The target is alkaline-shock protein from Bacillales.

Target sequence: MPLQLVSENGKIDVADQVIAVIAGSAALDCYGLVGMASRKGFKDGIAELLGRENLSRGVEVRHEGELVHLDLYVIVSYGTKISEVAHNIQSKVKYVLEEVVGLKVDIVNVNVQGVRVLK

Starting binder: DNVPEEHKERNERIIRTRSAAVEAHLARGELREAILALAEFVAEIAGPWERGEVSRAQRREVRRLVAYFIEEERRKSQ

Computed backbone of the complex, before any changes:
């Protein structure tokens, strides 16, 4: 029985989902991150936090040959230096994907969708 | 490499436990759960890995499991 998430581009979609979930999980370990946000999950101008089972919805994965590019969408904690949080997320995600997973990662963009009080 | 035995024993337990969880989900056909379990495994081991606390053999074991997901899904999708 094939183990895959079916789409018009099925094999690529499964690999991208693995990459996206790993990236989202790595980002969640970073200080100052409240959570991942949906790429399209604005409600009343406010970004919506994603549950753990939906982390991949906050990560866009693109391929250019063997190079992987990522766009992460995040909500950061109030009172943190947003640029430092974003930089740490970029570094952690790139490190995990390159060193632990073994991918060639070119760009990791961190898009801050909002700021929340951490709870 | 010169990883202290305490770290190797802790990380071996992590690897064994987390790999078993991933494989159990795969055996039950629970692909989404297996992917999440794999991601949580990678997140848990990444800190020790970055600190040089994961042996070379252990690093290869982790990478082999991750590569399995990526490579096997490509082959099975034809």
């Amino acid at each position: 029985m094939p183990l895959q998430l079916v789409s018009e581009n099925g094999k690529i979609d499964v690999a991208d989902q693995v990459i996206a979930v790993i990236a989202g999980s790595a980002a969640l370990d970073c200080y100052g991150l409240v959570g991942m946000a949906s790429r399209k999950g604005f409600k009343d101008g406010i970004a919506e936090l994603l549950g753990r089972e939906n982390l991949s919805r906050g990560v866009e994965v693109r391929h250019e040959g063997e190079l992987v590019h990522l766009d992460l969408y995040v909500i950061v904690s109030y009172g943190t230096k947003i640029s430092e949080v974003a930089h740490n997320i970029q570094s952690k995600v790139k490190y995990v994907l390159e060193e632990v997973v073994g991918l060639k990662v070119d760009i990791v963009n961190v898009n801050v969708q909002g700021v929340r009080v951490l709870k | 490499d010169n990883v202290p035995e305490e770290h190797k024993e802790r990380n071996e337990r992590i690897i064994r436990t987390r790999s078993a969880a991933v494989e159990a989900h795969l055996a039950r056909g629970e692909l989404r759960e297996a992917i999440l379990a794999l991601a949580e495994f990678v997140a848990e081991i990444a800190g020790p890995w970055e600190r040089g606390e994961v042996s070379r053999a252990q690093r290869r074991e982790v990478r082999r499991l991750v590569a399995y997901f990526i490579e096997e899904e490509r082959r099975k999708s034809q």

All structures and effects described here are a model's predictions, plausible but untested by experiment.

The first step was I70->F/E71->R, in the binder's third helix. I70 grazed target A15 and V101, while E71 had no stable partner. Predicted affinity was essentially unchanged, so the starting design remained the current lead. F70 rested against target A15 and V18, and R71 found nothing to hold, suggesting that extra hydrophobic bulk here added little.

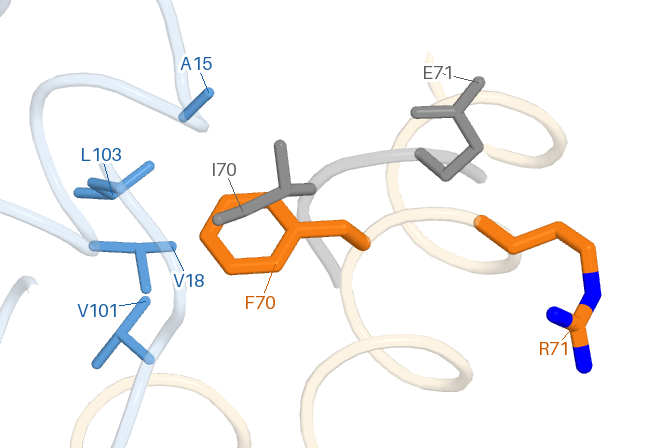
I70->F/E71->R, with old side chains in gray, new ones in orange, and target A15, V18, V101 and L103 in blue. Only one of the repeated predictions is pictured each time, with dashes for its possible hydrogen bonds; only those that persist from model to model count as bonds in the text.

Next, A39->F replaced a helix 2 alanine that sat against target V21 and I22. It ranked far worse. The model could not place the binder reliably, probably because a rigid ring did not fit where the helices came so close.

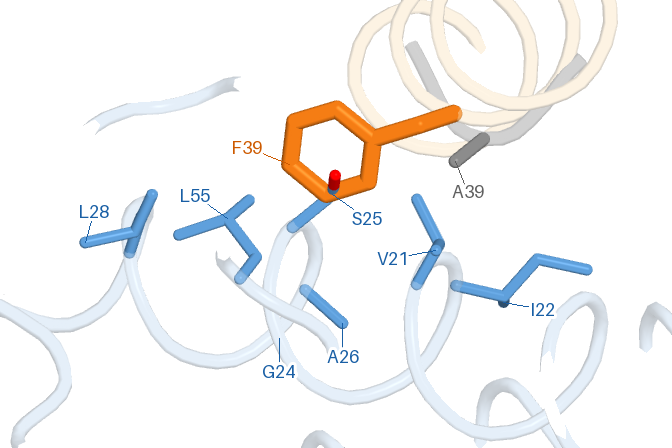
A39->F laid onto the earlier design's pose, near target V21, I22 and S25.

A39->L put leucine at the same spot beside target V21 and I22. Predicted affinity fell sharply, again without a dependable binding geometry. Leucine suits a greasy surface chemically, so its branched bulk was the likely problem.

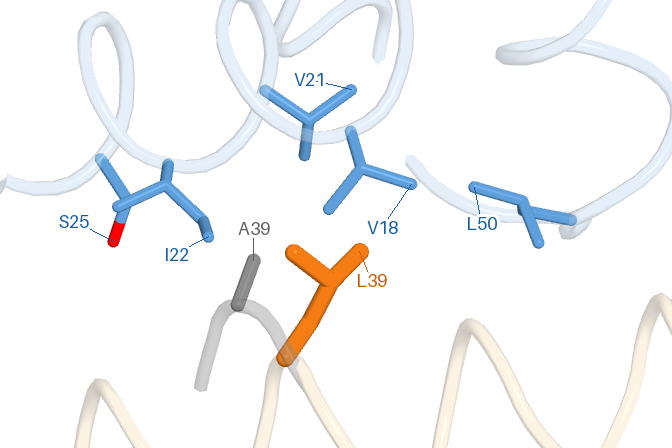
A39->L with target V18, V21, I22 and S25.

In helix 3, R63->G removed an arginine that hydrogen-bonded to the backbone of target E99. The calculation strongly disfavored it. Glycine made no lasting contact, the binder shifted, and binder W49, V66 and F69 lost their packing against target E99, V101 and V18, respectively. The arginine may have held the wider interface in register, and glycine could also have loosened the helix.

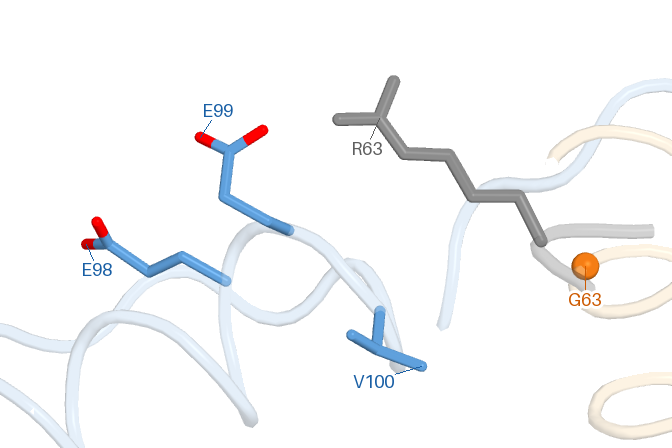
R63->G with target E98, E99 and V100.

L36->P changed a helix 2 leucine that only brushed target V21 and R52. Predicted affinity rose substantially, and this became the current lead. P36 itself just skimmed V21, but the binder repositioned: its E50 gained a salt bridge to target K92, while its F69 left target V18. Proline restricts the backbone and often disrupts helices, but here it may have encouraged a better docking angle. Its own contacts did not explain the gain.

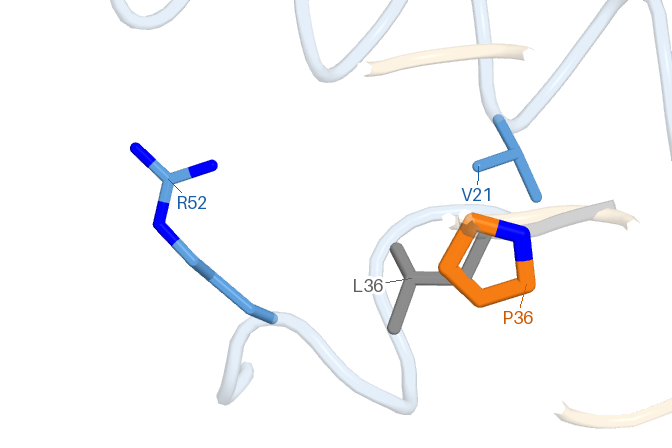
L36->P with target V21 and R52.

On that background came A46->W/R74->Y. A46 in helix 2 touched target V96, and R74 in helix 3 had no regular contact. The pair ranked about level and was not kept. W46 spread over target K92, Y95, V96, E99 and V100, Y74 reached target P2 and D13, and binder I70 and E71 met target I12. However, binder W49 and E50 lost target Y95, and the salt bridge to K92 disappeared, so gains and losses plausibly cancelled.

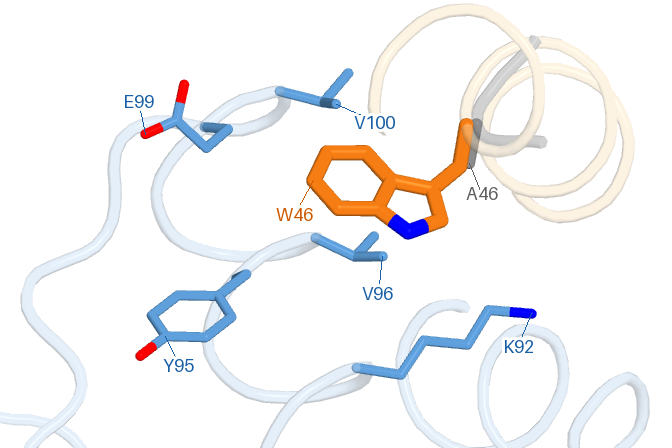
A46->W with target K92, Y95, V96, E99 and V100.

R74->K exchanged the same unengaged arginine for another positive residue. The ranking hardly moved, and the current lead stood. Lysine found no consistent partner either, so the interface probably saw little difference.

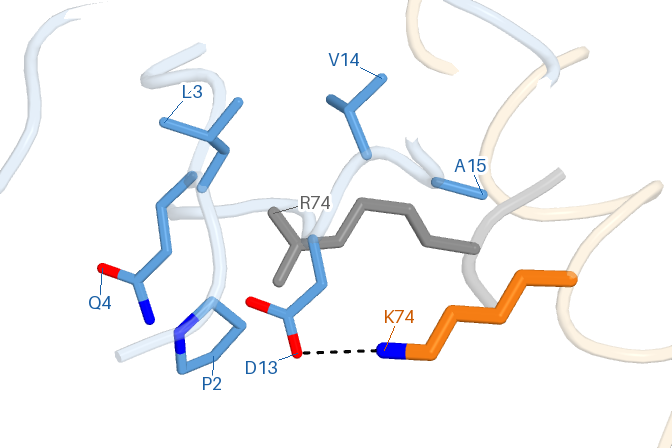
R74->K near target P2, D13, V14 and A15.

The next step was A43->M/R74->V. A43 in helix 2 lightly touched target S25 and D29, while R74 was still unpaired. The variant ranked better, and both edits joined the current lead. M43 lay against target S25 and A26, and V74 against target V14 and A15. Binder V42 also gained target V101, although binder E40 lost its salt bridge to target R52. Added packing presumably outweighed that loss, but neither edit was tested alone.

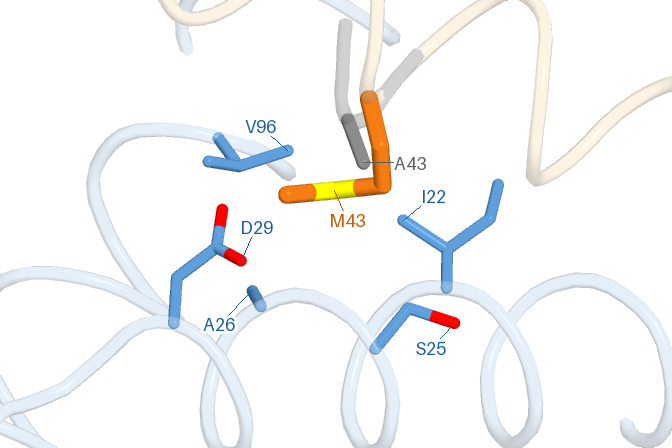
A43->M with target I22, S25, A26, D29 and V96.

V42->R/A46->T altered helix 2, where V42 nestled among target I22, V100 and V101 and A46 grazed target V96 and V100. Predicted affinity decreased steeply, and no reliable complex emerged. Burying arginine's charge in a hydrophobic patch was the likeliest cause, though threonine, a poor helix former, may have contributed.

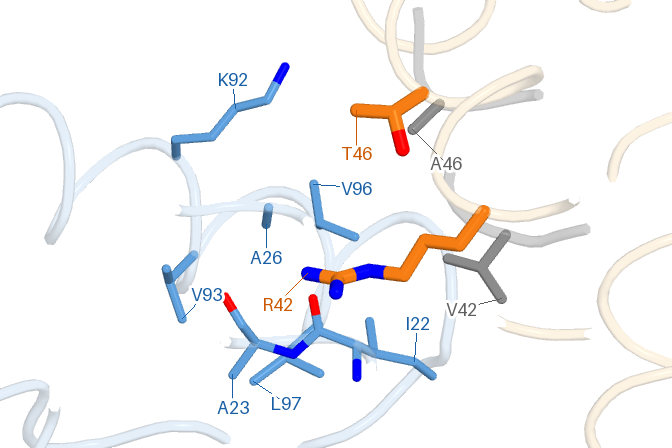
V42->R/A46->T laid onto the earlier design's pose, near target I22, A26, K92 and V96.

R63->Y replaced the binder arginine that by now hydrogen-bonded to the backbone of target E98 and E99 and leaned on G102. This edit was expected to hurt badly, and the binder's placement became uncertain. Like glycine, tyrosine probably could not reproduce the way arginine reaches out and donates hydrogen bonds to backbone carbonyls near a helix end.

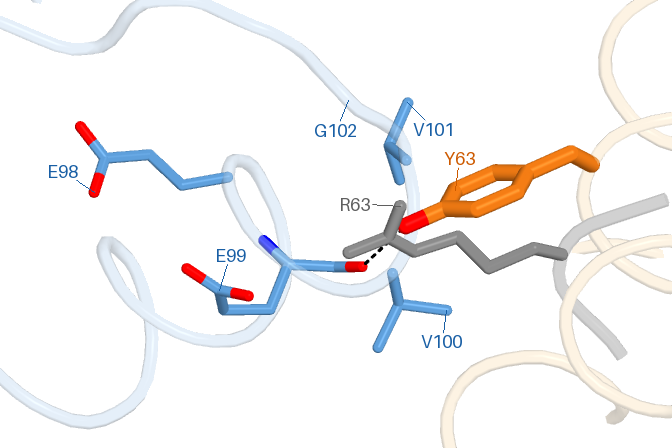
R63->Y with target E98 through G102.

A39->M returned to the binder alanine facing target V21 and I22. Predicted affinity held steady, and alanine stayed. M39 kept those neighbors and added target S25, while binder E50 packed against target K92. Flexible, unbranched methionine may have bent into space that leucine and phenylalanine could not use, although those were tried before P36, M43 and V74 were present.

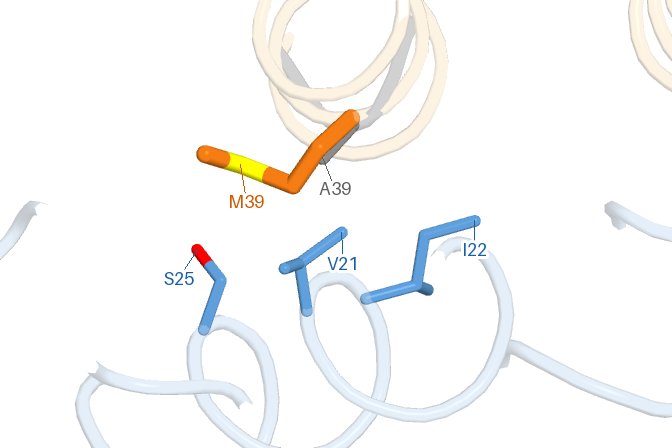
A39->M with target V21, I22 and S25.

Then came I35->M/S77->D. I35 in helix 2 covered target Q17, V18 and V21, and S77 in helix 3 touched target V14. The calculation showed no real preference, so neither edit was carried forward. M35 kept Q17 and V18 but lost V21, and D77 stayed on V14. Binder M43 gained target D29 and V96 as binder W49 lost target Y95, which looked like an even trade.

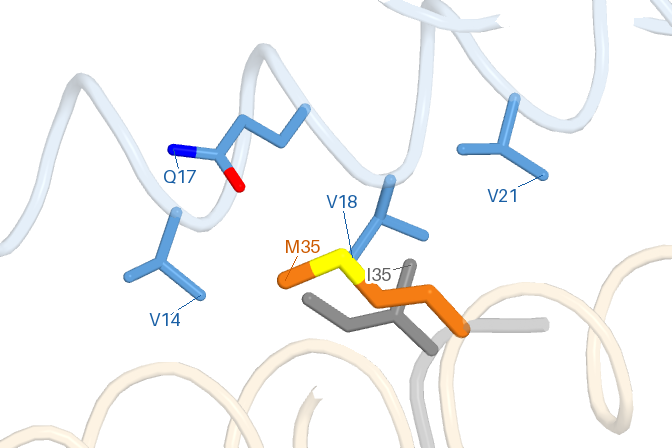
I35->M with target V14, Q17, V18 and V21.

L38->Y enlarged a helix 2 residue that only just reached target V18. It ranked worse. Y38 pressed more fully against V18 and binder E73 picked up target V14, but binder V74 lost target A15. The ring may have disturbed how the binder's helices sat together, though the contacts gave no clear explanation.

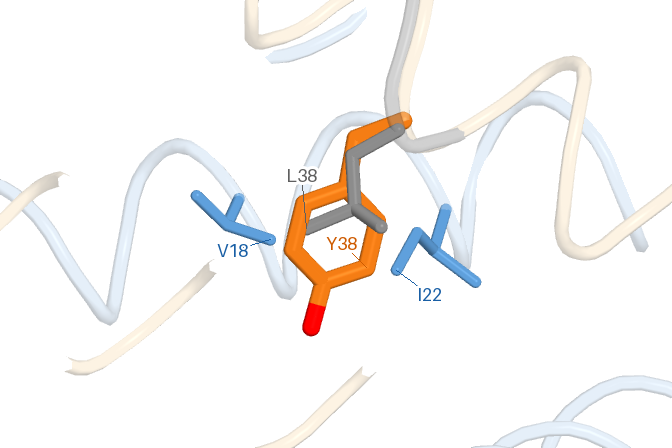
L38->Y with target V18 and I22.

V74->S put a small polar residue in place of the binder valine lying on target V14 and A15. Predicted affinity stayed about the same, and valine was retained. S74 touched target K11 and hydrogen-bonded to its backbone, while binder L38 settled on target V18 and binder W49 lost target Y95. Valine thus seemed dispensable, hinting that M43 mattered more in the earlier pair.

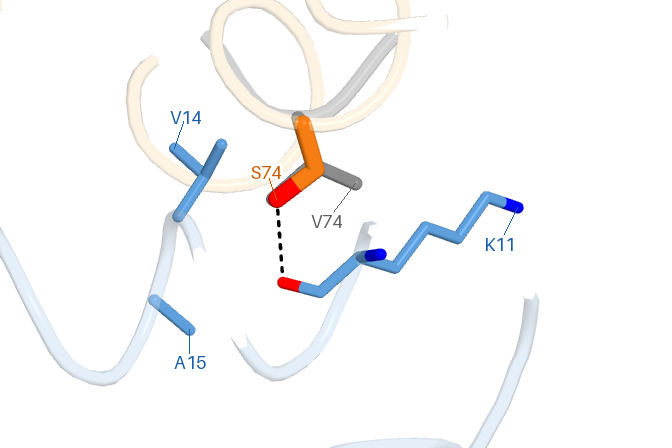
V74->S with target K11, V14 and A15.

A46->Q lengthened the binder alanine that skimmed target V96 and V100. It was expected neither to help nor to hurt, and the current lead was unchanged. Q46 hydrogen-bonded to target K92 and lay against V96. Binder M43 gained target D29, while binder W49 lost target Y95. The new hydrogen bond may only have repaid the cost of taking polar groups out of water.

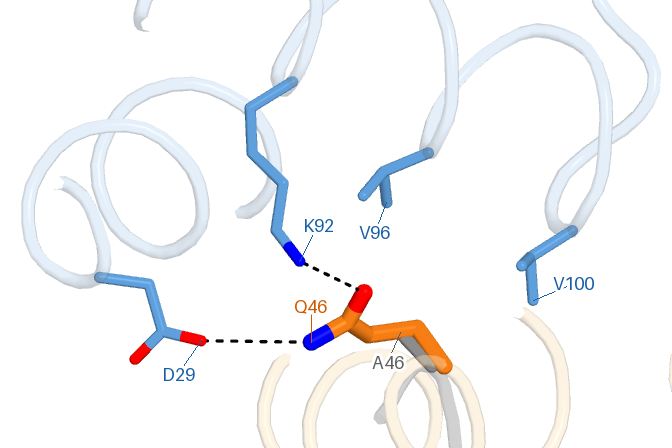
A46->Q with target D29, K92, V96 and V100.

W49->M replaced the helix 2 tryptophan spanning target Y95, E99 and V100. The variant ranked alongside the current lead and was not adopted. M49 kept V100, and both it and binder E50 made backbone hydrogen bonds to target Y95. Binder M43 gained target V96, but binder A39 lost target V21 and binder R63 lost its bond to target E98. Small adjustments apparently made up for the missing ring.

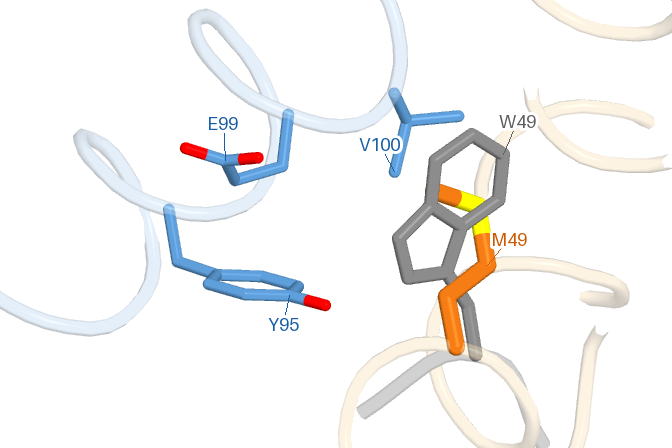
W49->M with target Y95, E99 and V100.

The best design overall carried L36->P/A43->M/R74->V. It ranked far better than the start, and its interface was modelled with confidence.

Final binder: DNVPEEHKERNERIIRTRSAAVEAHLARGELREAIPALAEFVMEIAGPWERGEVSRAQRREVRRLVAYFIEEEVRKSQ

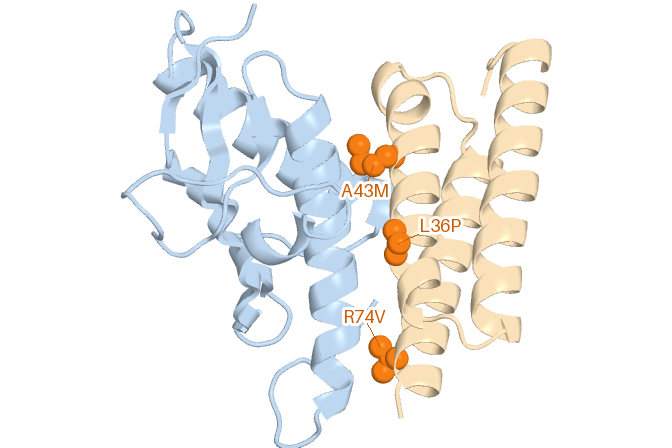
The whole final complex, with the target in pale blue, the binder in pale orange, and side chains that differ from the start as orange spheres.

Taken together, the predictions favored a binder that laid well-fitting nonpolar side chains across two target helices. Binder I35 and A39 covered the stretch around target V18, V21 and I22, while binder V42 bridged target I22, V100 and V101, and binder M43 reached target S25 and A26. From helix 3, V66, I70, V74 and S77 extended the packing over target V101, L3, V18, V14 and A15. Among polar contacts, arginine at binder position 63 appeared essential for holding the target backbone at E98 and E99. Proline at binder position 36 was strongly favored and came with a salt bridge from binder E50 to target K92.

Binder positions 46, 49 and 74 were more forgiving, and extra contacts there did not reliably raise predicted affinity. The calculations favored keeping binder position 39 small or flexible and, probably, 42 hydrophobic. They argued against leucine or phenylalanine at 39, tyrosine at 38, and giving up the arginine at 63.